# Side-chain swaps in a nanobody against a gamma-butyrobetaine hydroxylase-like domain

The target is a gamma-butyrobetaine hydroxylase-like N-terminal domain-containing protein.

Target sequence: MVMEAHVSLTAIERSDEDCILRFADGASFRIGYLSIRKRCQCAKCKPRQANEQRRMEFEEEIERYMLEKPSVEVVGRYAIRLVWPTGCSSGIHSFTHLREIAEELGTGL

Starting nanobody, numbered sequentially along the chain: EVQLVESGGGLVQPGGSLRLSCAASGFTISSYEMSWVRQAPGKGLEWIGRIDTDGRTLYNPSLESLVTISRDNSKNTLYLQMNSLRAEDTATYYCARHKENYIGLNGLEGILVWGQGTTVTVSS

Predicted structure:
Amino acid sequence: MVMEAHVSLTAIERSDEDCILRFADGASFRIGYLSIRKRCQCAKCKPRQANEQRRMEFEEEIERYMLEKPSVEVVGRYAIRLVWPTGCSSGIHSFTHLREIAEELGTGL
Amino acid sequence: EVQLVESGGGLVQPGGSLRLSCAASGFTISSYEMSWVRQAPGKGLEWIGRIDTDGRTLYNPSLESLVTISRDNSKNTLYLQMNSLRAEDTATYYCARHKENYIGLNGLEGILVWGQGTTVTVSS
Repeated sequence: MVMEAHVSLTAIERSDEDCILRFADGASFRIGYLSIRKRCQCAKCKPRQANEQRRMEFEEEIERYMLEKPSVEVVGRYAIRLVWPTGCSSGIHSFTHLREIAEELGTGL
Repeated sequence: EVQLVESGGGLVQPGGSLRLSCAASGFTISSYEMSWVRQAPGKGLEWIGRIDTDGRTLYNPSLESLVTISRDNSKNTLYLQMNSLRAEDTATYYCARHKENYIGLNGLEGILVWGQGTTVTVSS
């Protein structure tokens, strides 16, 4: 079990297929947009991640989209919303959640 | 040539209000993240806030109740409204453009282009 740091996101640098997430403790991670999208926590997407079979179907559907650079909306002082050009844009990604997926699925810089 | 030119500074009494302007040329202001930054005499840079390409604002929490950032895309101009000014708000105020595709959530990260600055003096 790894203890996760609860630090604020300070910047996002967007490329065509991935982004760099920068955190207040100085850590930075490169992570693909698909990796973030597959972990969406909105009311429509969360039930589709409830078990392995549903998650596999959900991820296969998402992989059919050609995700492009999202717009970024800051939500309070704790989260961002990623507004995808296609697909569902309802998900709010807390800084804690972003750190967790960046450590799990991203590459440390 | 990319340029940012601030104006509207001057002498103002404590408790007063002031609106600063930043005229942009050589690029379309709505295509970039833009910030206001200030530097008090003898002090470091202090980030005030930013406006993103969609018009959403984010402010330094210590200044959030005192400032408002806006823009007028038809005039290619960024604005900073400041209210209830105090002596500690005496500073040079800069308009700044961020690196393309870089969204800083706090502070000065990603600023590449700076204006010349306009000086605000808050004094009795």

All structures and changes in binding described here are computed, and none is measured.

## 1. R56N

The CDR2 swap R56N leaves predicted binding about the same, so the starting nanobody remains the parent sequence. Binder Arg56 lies against target Glu73 in a salt bridge, whereas the shorter, neutral Asn56 finds no lasting partner. That ion pair may contribute little, or a new contact between binder Asn106 and target Thr10 may offset its loss.

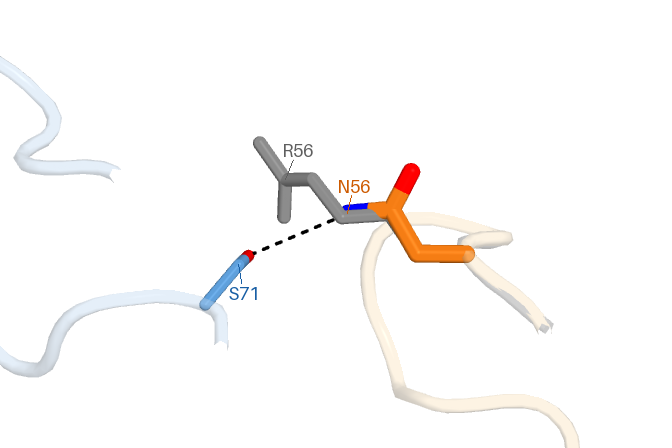
R56N near target Ser71, with the old binder overlaid on the new pose, the old side chain gray, the new one orange and the target blue. Throughout, dashed lines are the polar contacts of just the one model drawn; only those that persist from model to model count as bonds in the text.

## 2. N101D/N106F

N101D/N106F, in CDR3, is predicted to stabilize the complex and becomes the parent sequence. Asp101 keeps the backbone hydrogen bond to target Arg14, and its negative charge adds salt bridges to target Arg14 and Lys69. Where Asn106 only grazes the surface, Phe106 rests on the target's hydrophobic Val74 and Phe95. Either swap could account for the gain.

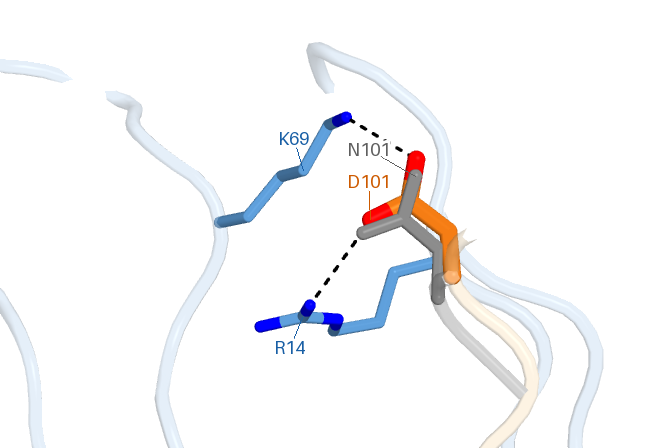
N101D beside target Arg14 and Lys69.

## 3. R56T/L58M/Y102L

The R56T/L58M/Y102L design is predicted to bind more weakly and is set aside. Binder Tyr102 spans target Ala11, Glu13 and Arg22, but Leu102 reaches only Glu13. Met58 preserves the contact with target Val74, and binder position 56 has little to lose. Reduced coverage by Leu102 is therefore the likeliest cause, although it is not tested alone.

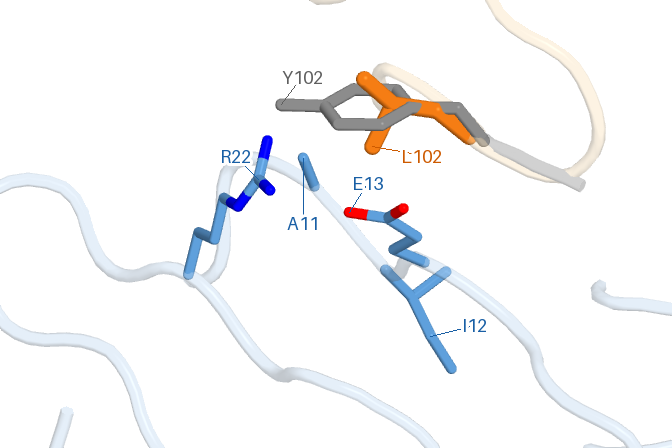
Y102L with target Ala11, Ile12, Glu13 and Arg22.

## 4. F106Y/E109L/L112A

F106Y/E109L/L112A is superior by the score and is carried forward. Tyr106 stays on target Val74 and exchanges contact with target Phe95 for a hydrogen bond to the Gly76 backbone, which its added hydroxyl permits. Leu109 leans on target Thr10 in place of a hydrogen bond, while binder position 112 has no consistent contact before or after. The combined gain comes despite loss of the salt bridge between binder Lys99 and target Glu13.

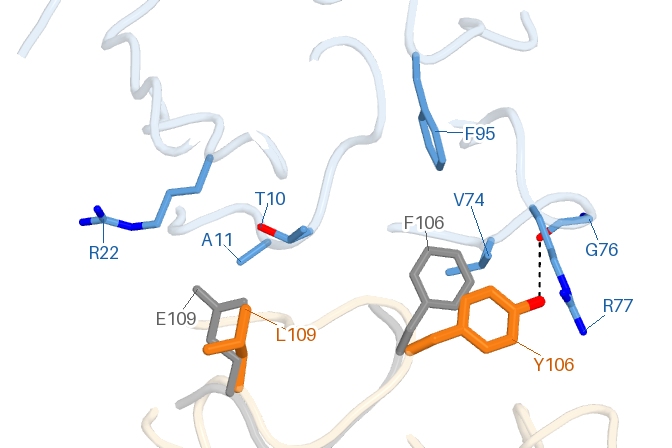
F106Y/E109L among target residues including Thr10, Val74, Gly76 and Phe95.

## 5. G104V/L109E

With G104V/L109E, the nanobody is predicted to bind more tightly, giving a new parent sequence. Val104 only brushes target Thr10, as the restored Glu109 does target Arg22, so the benefit may be indirect. Salt bridges form from binder Lys99 to target Glu13 and from framework Glu64 to target Arg77, and binder Tyr102 hydrogen-bonds to target Arg22. These appear to outweigh lost contacts with target Ser71, Val74 and Ile80. Valine, being less flexible than glycine, may alter how the loop settles.

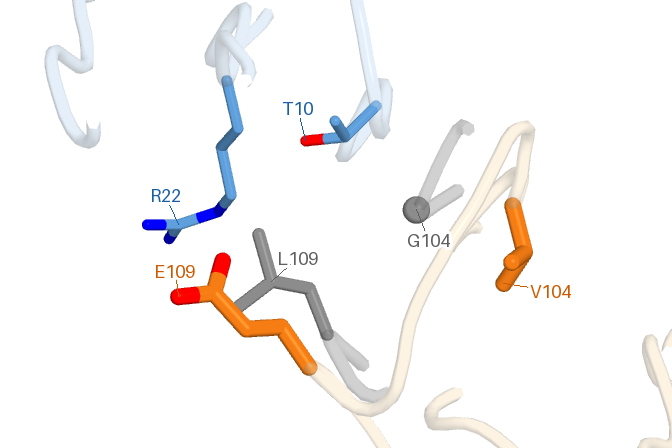
G104V/L109E near target Thr10 and Arg22, with the old binder overlaid on the new pose.

## 6. K99H/D101E

K99H/D101E is predicted to weaken binding greatly and is dropped. His99, shorter than lysine and mostly uncharged, loses the salt bridge to target Glu13. Glu101 still pairs with target Lys69 but holds target Arg14 only through the backbone, suggesting that its extra methylene fits poorly despite the conserved charge. Both losses may contribute.

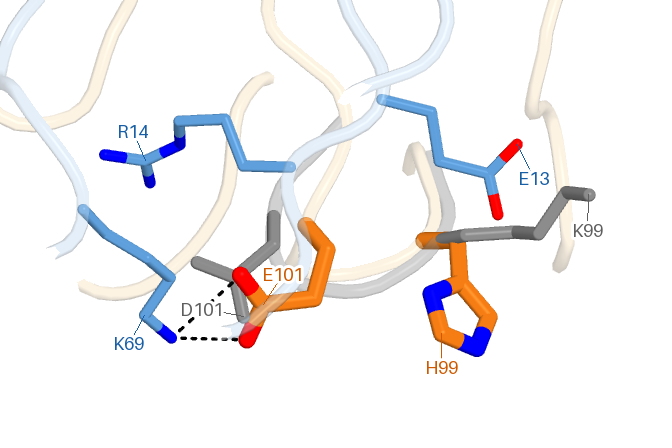
K99H/D101E with target Glu13, Arg14 and Lys69.

## 7. L58W/L105I

The L58W/L105I design is far inferior by the score, and the parent sequence stands. Binder Leu105 nestles among target Leu9, Thr10, Val74 and Phe95. Ile105, which branches closer to the backbone, no longer reaches Phe95, and the binder's Lys99 salt bridge also disappears. Side-chain shape seems to matter here, though the bulky Trp58, still against target Val74, may share the blame.

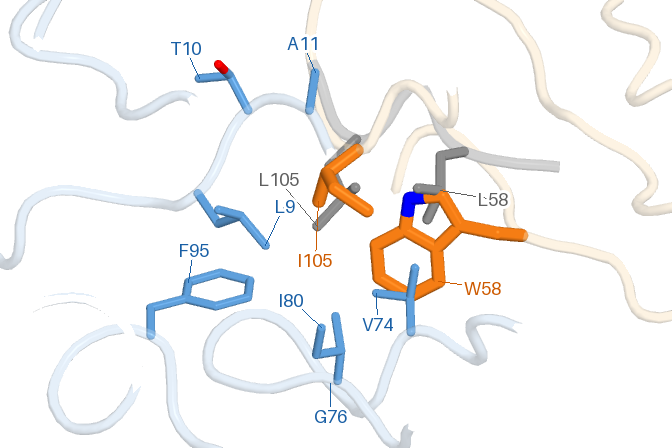
L58W/L105I among target residues including Leu9, Thr10, Val74 and Phe95.

## 8. D101H/I103N

Predicted binding is essentially unchanged by D101H/I103N, which is not retained. His101 gives up both salt bridges but still contacts target Arg14 and hydrogen-bonds to target Lys69. Asn103 keeps the backbone bond to target Ile12 and adds a hydrogen bond to Arg14, while binder Glu109 pairs with target Arg22. The new polar contacts plausibly compensate for those lost.

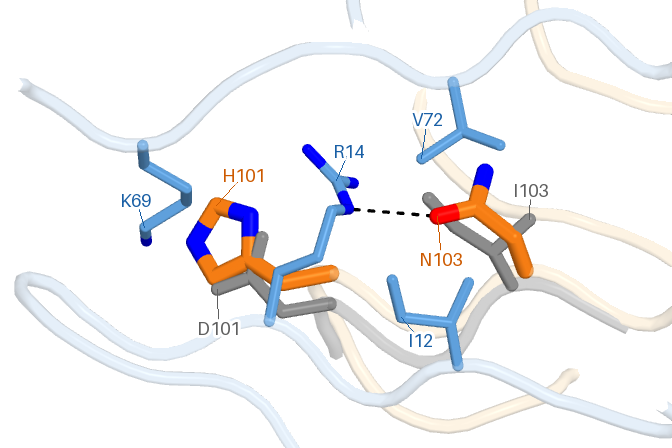
D101H/I103N with target Ile12, Arg14, Lys69 and Val72.

## 9. K99D

On its own, K99D is predicted to destabilize the complex severely, and it is discarded. Asp99 loses the salt bridge to target Glu13 and makes no persistent contact instead. Since design 4 improves without that bridge, the penalty probably also reflects placing a negative charge near the target's glutamate.

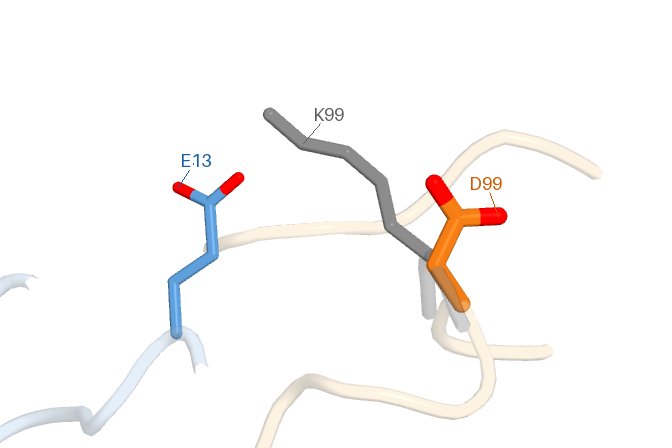
K99D near target Glu13.

## 10. E33L/D101N/Y106F

E33L/D101N/Y106F is predicted to bind much more weakly, leaving the parent sequence in place. Neutral Asn101 trades the salt bridges to target Arg14 and Lys69 for a hydrogen bond to Lys69, and binder Lys99 loses its bridge too. Phe106 retains a backbone bond to target Thr10, and CDR1 position 33 has no regular partner in either form. Lost charge pairing is a reasonable explanation, but the swaps cannot be separated.

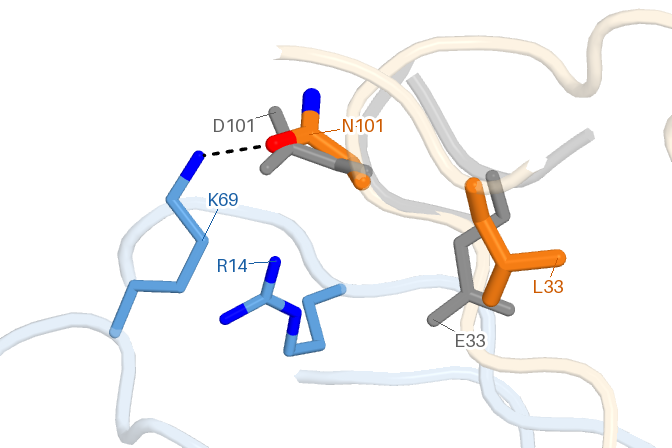
E33L/D101N, shown with target Arg14 and Lys69.

## 11. R56L/L105Q

By the score, R56L/L105Q is far inferior and is not kept. No reliable bound arrangement emerges, so new contacts cannot be assigned. Binder Arg56 has no stable contact in the parent sequence, which casts suspicion on putting a polar amide where Leu105 meets the target's nonpolar Leu9, Val74 and Phe95.

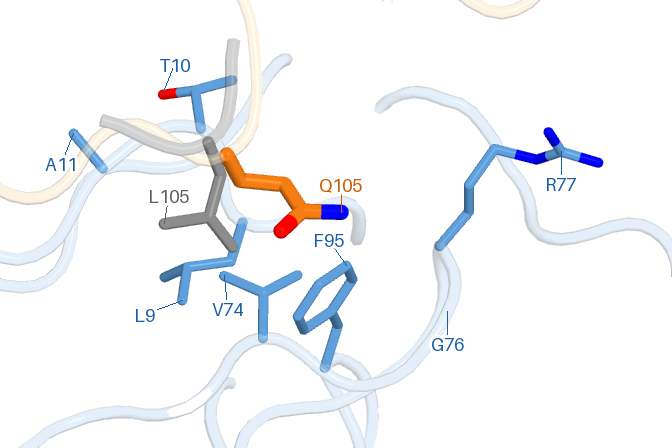
L105Q with target residues including Leu9, Thr10, Val74 and Phe95.

## 12. Y59W/L105Y

Y59W/L105Y is predicted to weaken binding sharply and is rejected. The nanobody's placement is again uncertain. Tyrosine may be too large for the site that binder Leu105 occupies, although Trp59 could disturb CDR2 even though Tyr59 does not consistently touch the target.

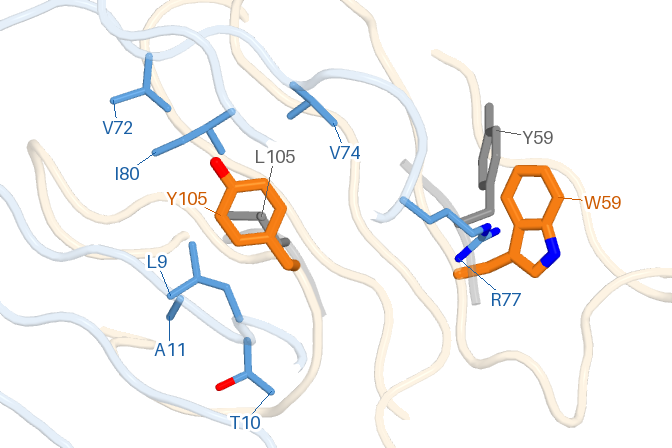
Y59W/L105Y with target residues including Leu9, Thr10, Val74 and Ile80.

## 13. Y102I

The single swap Y102I is predicted to strengthen binding and enters the parent sequence. Ile102 gives up the hydrogen bond to target Arg22 but touches both target Ala11 and Glu13, unlike the leucine of design 3. Binder Lys99 now presses against Glu13 and binder Glu109 against Ala11, although Glu109 also approaches the like-charged Glu13. The compact, branched side chain may cover this strand while letting its neighbors move closer.

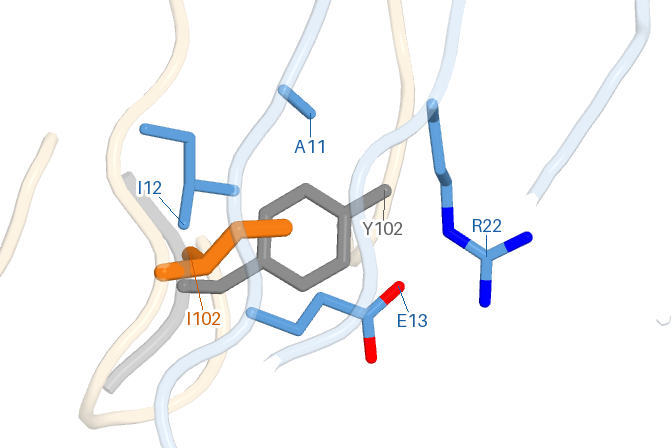
Y102I with target Ala11, Ile12, Glu13 and Arg22.

## 14. I103L/L105S

I103L/L105S is predicted to destabilize the complex markedly and goes no further. The model cannot place this nanobody with confidence. Small, polar Ser105 would leave the target's hydrophobic patch largely uncovered, and Leu103 might also disturb the contact that Ile103 makes with target Val72.

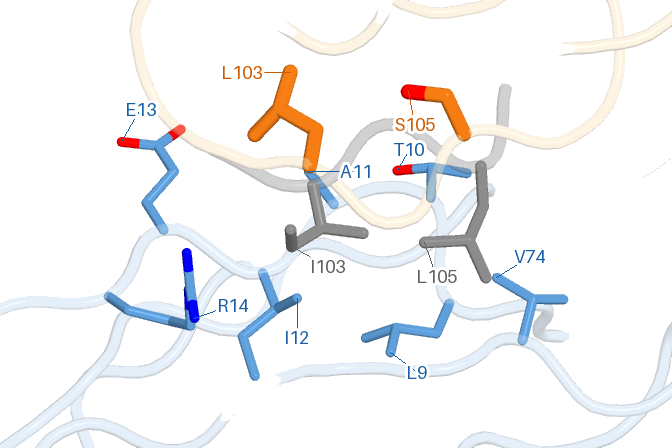
I103L/L105S with target Leu9 through Arg14 and Val74.

## 15. I103D/E109L

The I103D/E109L design is predicted to bind far more weakly and is not adopted. Asp103 keeps its contacts with target Ile12 and Val72 and even gains a salt bridge to target Arg14. Leu109 loses the bridge to target Arg22 and the contact with target Ala11. The contacts do not fully explain so large a drop, especially as Leu109 is tolerated in design 4. Partly burying a carboxylate against Val72 may be costly.

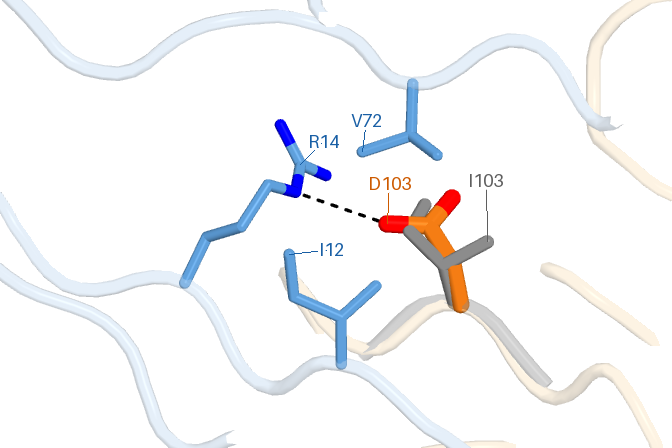
I103D beside target Ile12, Arg14 and Val72.

## 16. L105R/Y106F

L105R/Y106F is greatly inferior by the score, so the parent sequence is retained. The binding pose moves, and Arg105 leaves target Leu9 and Val74 to hydrogen-bond with the backbone of target Arg77, while still touching Thr10 and Phe95. Phe106 loses its backbone bond to target Thr10. A long, charged side chain seems ill suited to the nonpolar patch.

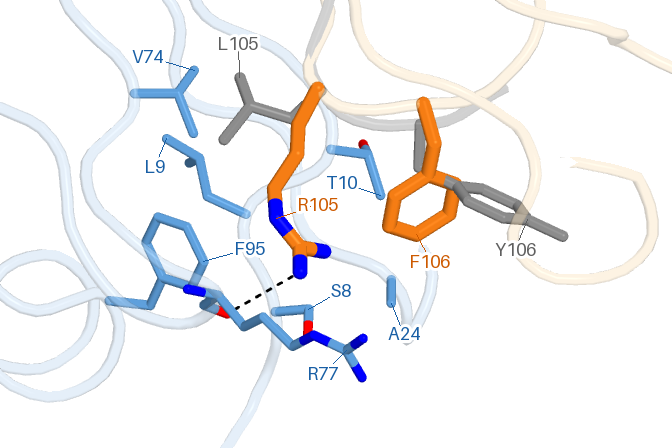
L105R/Y106F among target residues including Leu9, Thr10, Val74, Arg77 and Phe95.

## What the predictions favor

Design 13 is the best overall. It differs from the start by N101D/Y102I/G104V/N106Y/L112A and is predicted to bind far more tightly, through a confidently modelled interface.

Final sequence: EVQLVESGGGLVQPGGSLRLSCAASGFTISSYEMSWVRQAPGKGLEWIGRIDTDGRTLYNPSLESLVTISRDNSKNTLYLQMNSLRAEDTATYYCARHKEDIIVLYGLEGIAVWGQGTTVTVSS

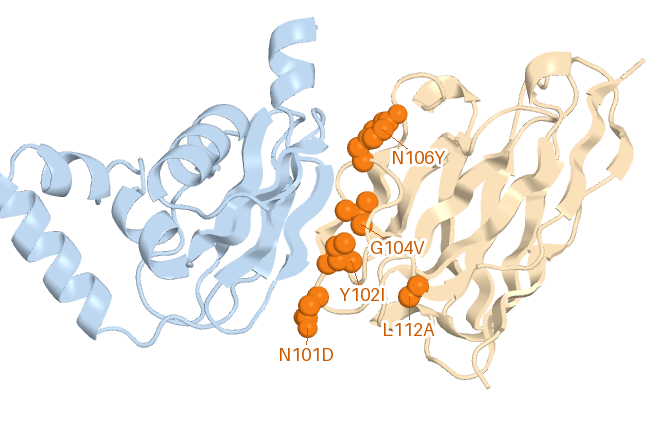
The final complex, with the target pale blue, the binder pale orange and side chains that differ from the start as orange spheres.

The predictions favor a CDR3 whose backbone hydrogen-bonds to target Thr10, Ile12 and Arg14, with Leu105 seated against target Leu9, Val74 and Phe95. Every design replacing that leucine fares far worse, although each carries a second swap.

Complementary charges surround this anchor: binder Lys99 meets target Glu13, and binder Asp101 meets target Arg14 and Lys69. Binder Glu64 and Glu109 pair with target Arg77 and Arg22, respectively, though their individual value is untested. Isoleucine is preferred at binder position 102 and suits 103, where asparagine is tolerated alongside His101. Binder Leu58 and Tyr106 add contacts with target Val74 and Thr10.

The clearest thing to avoid is an acid at binder position 99. Combined swaps also argue against aspartate at 103, glutamate or asparagine at 101, and polar, bulky or differently branched side chains at 105.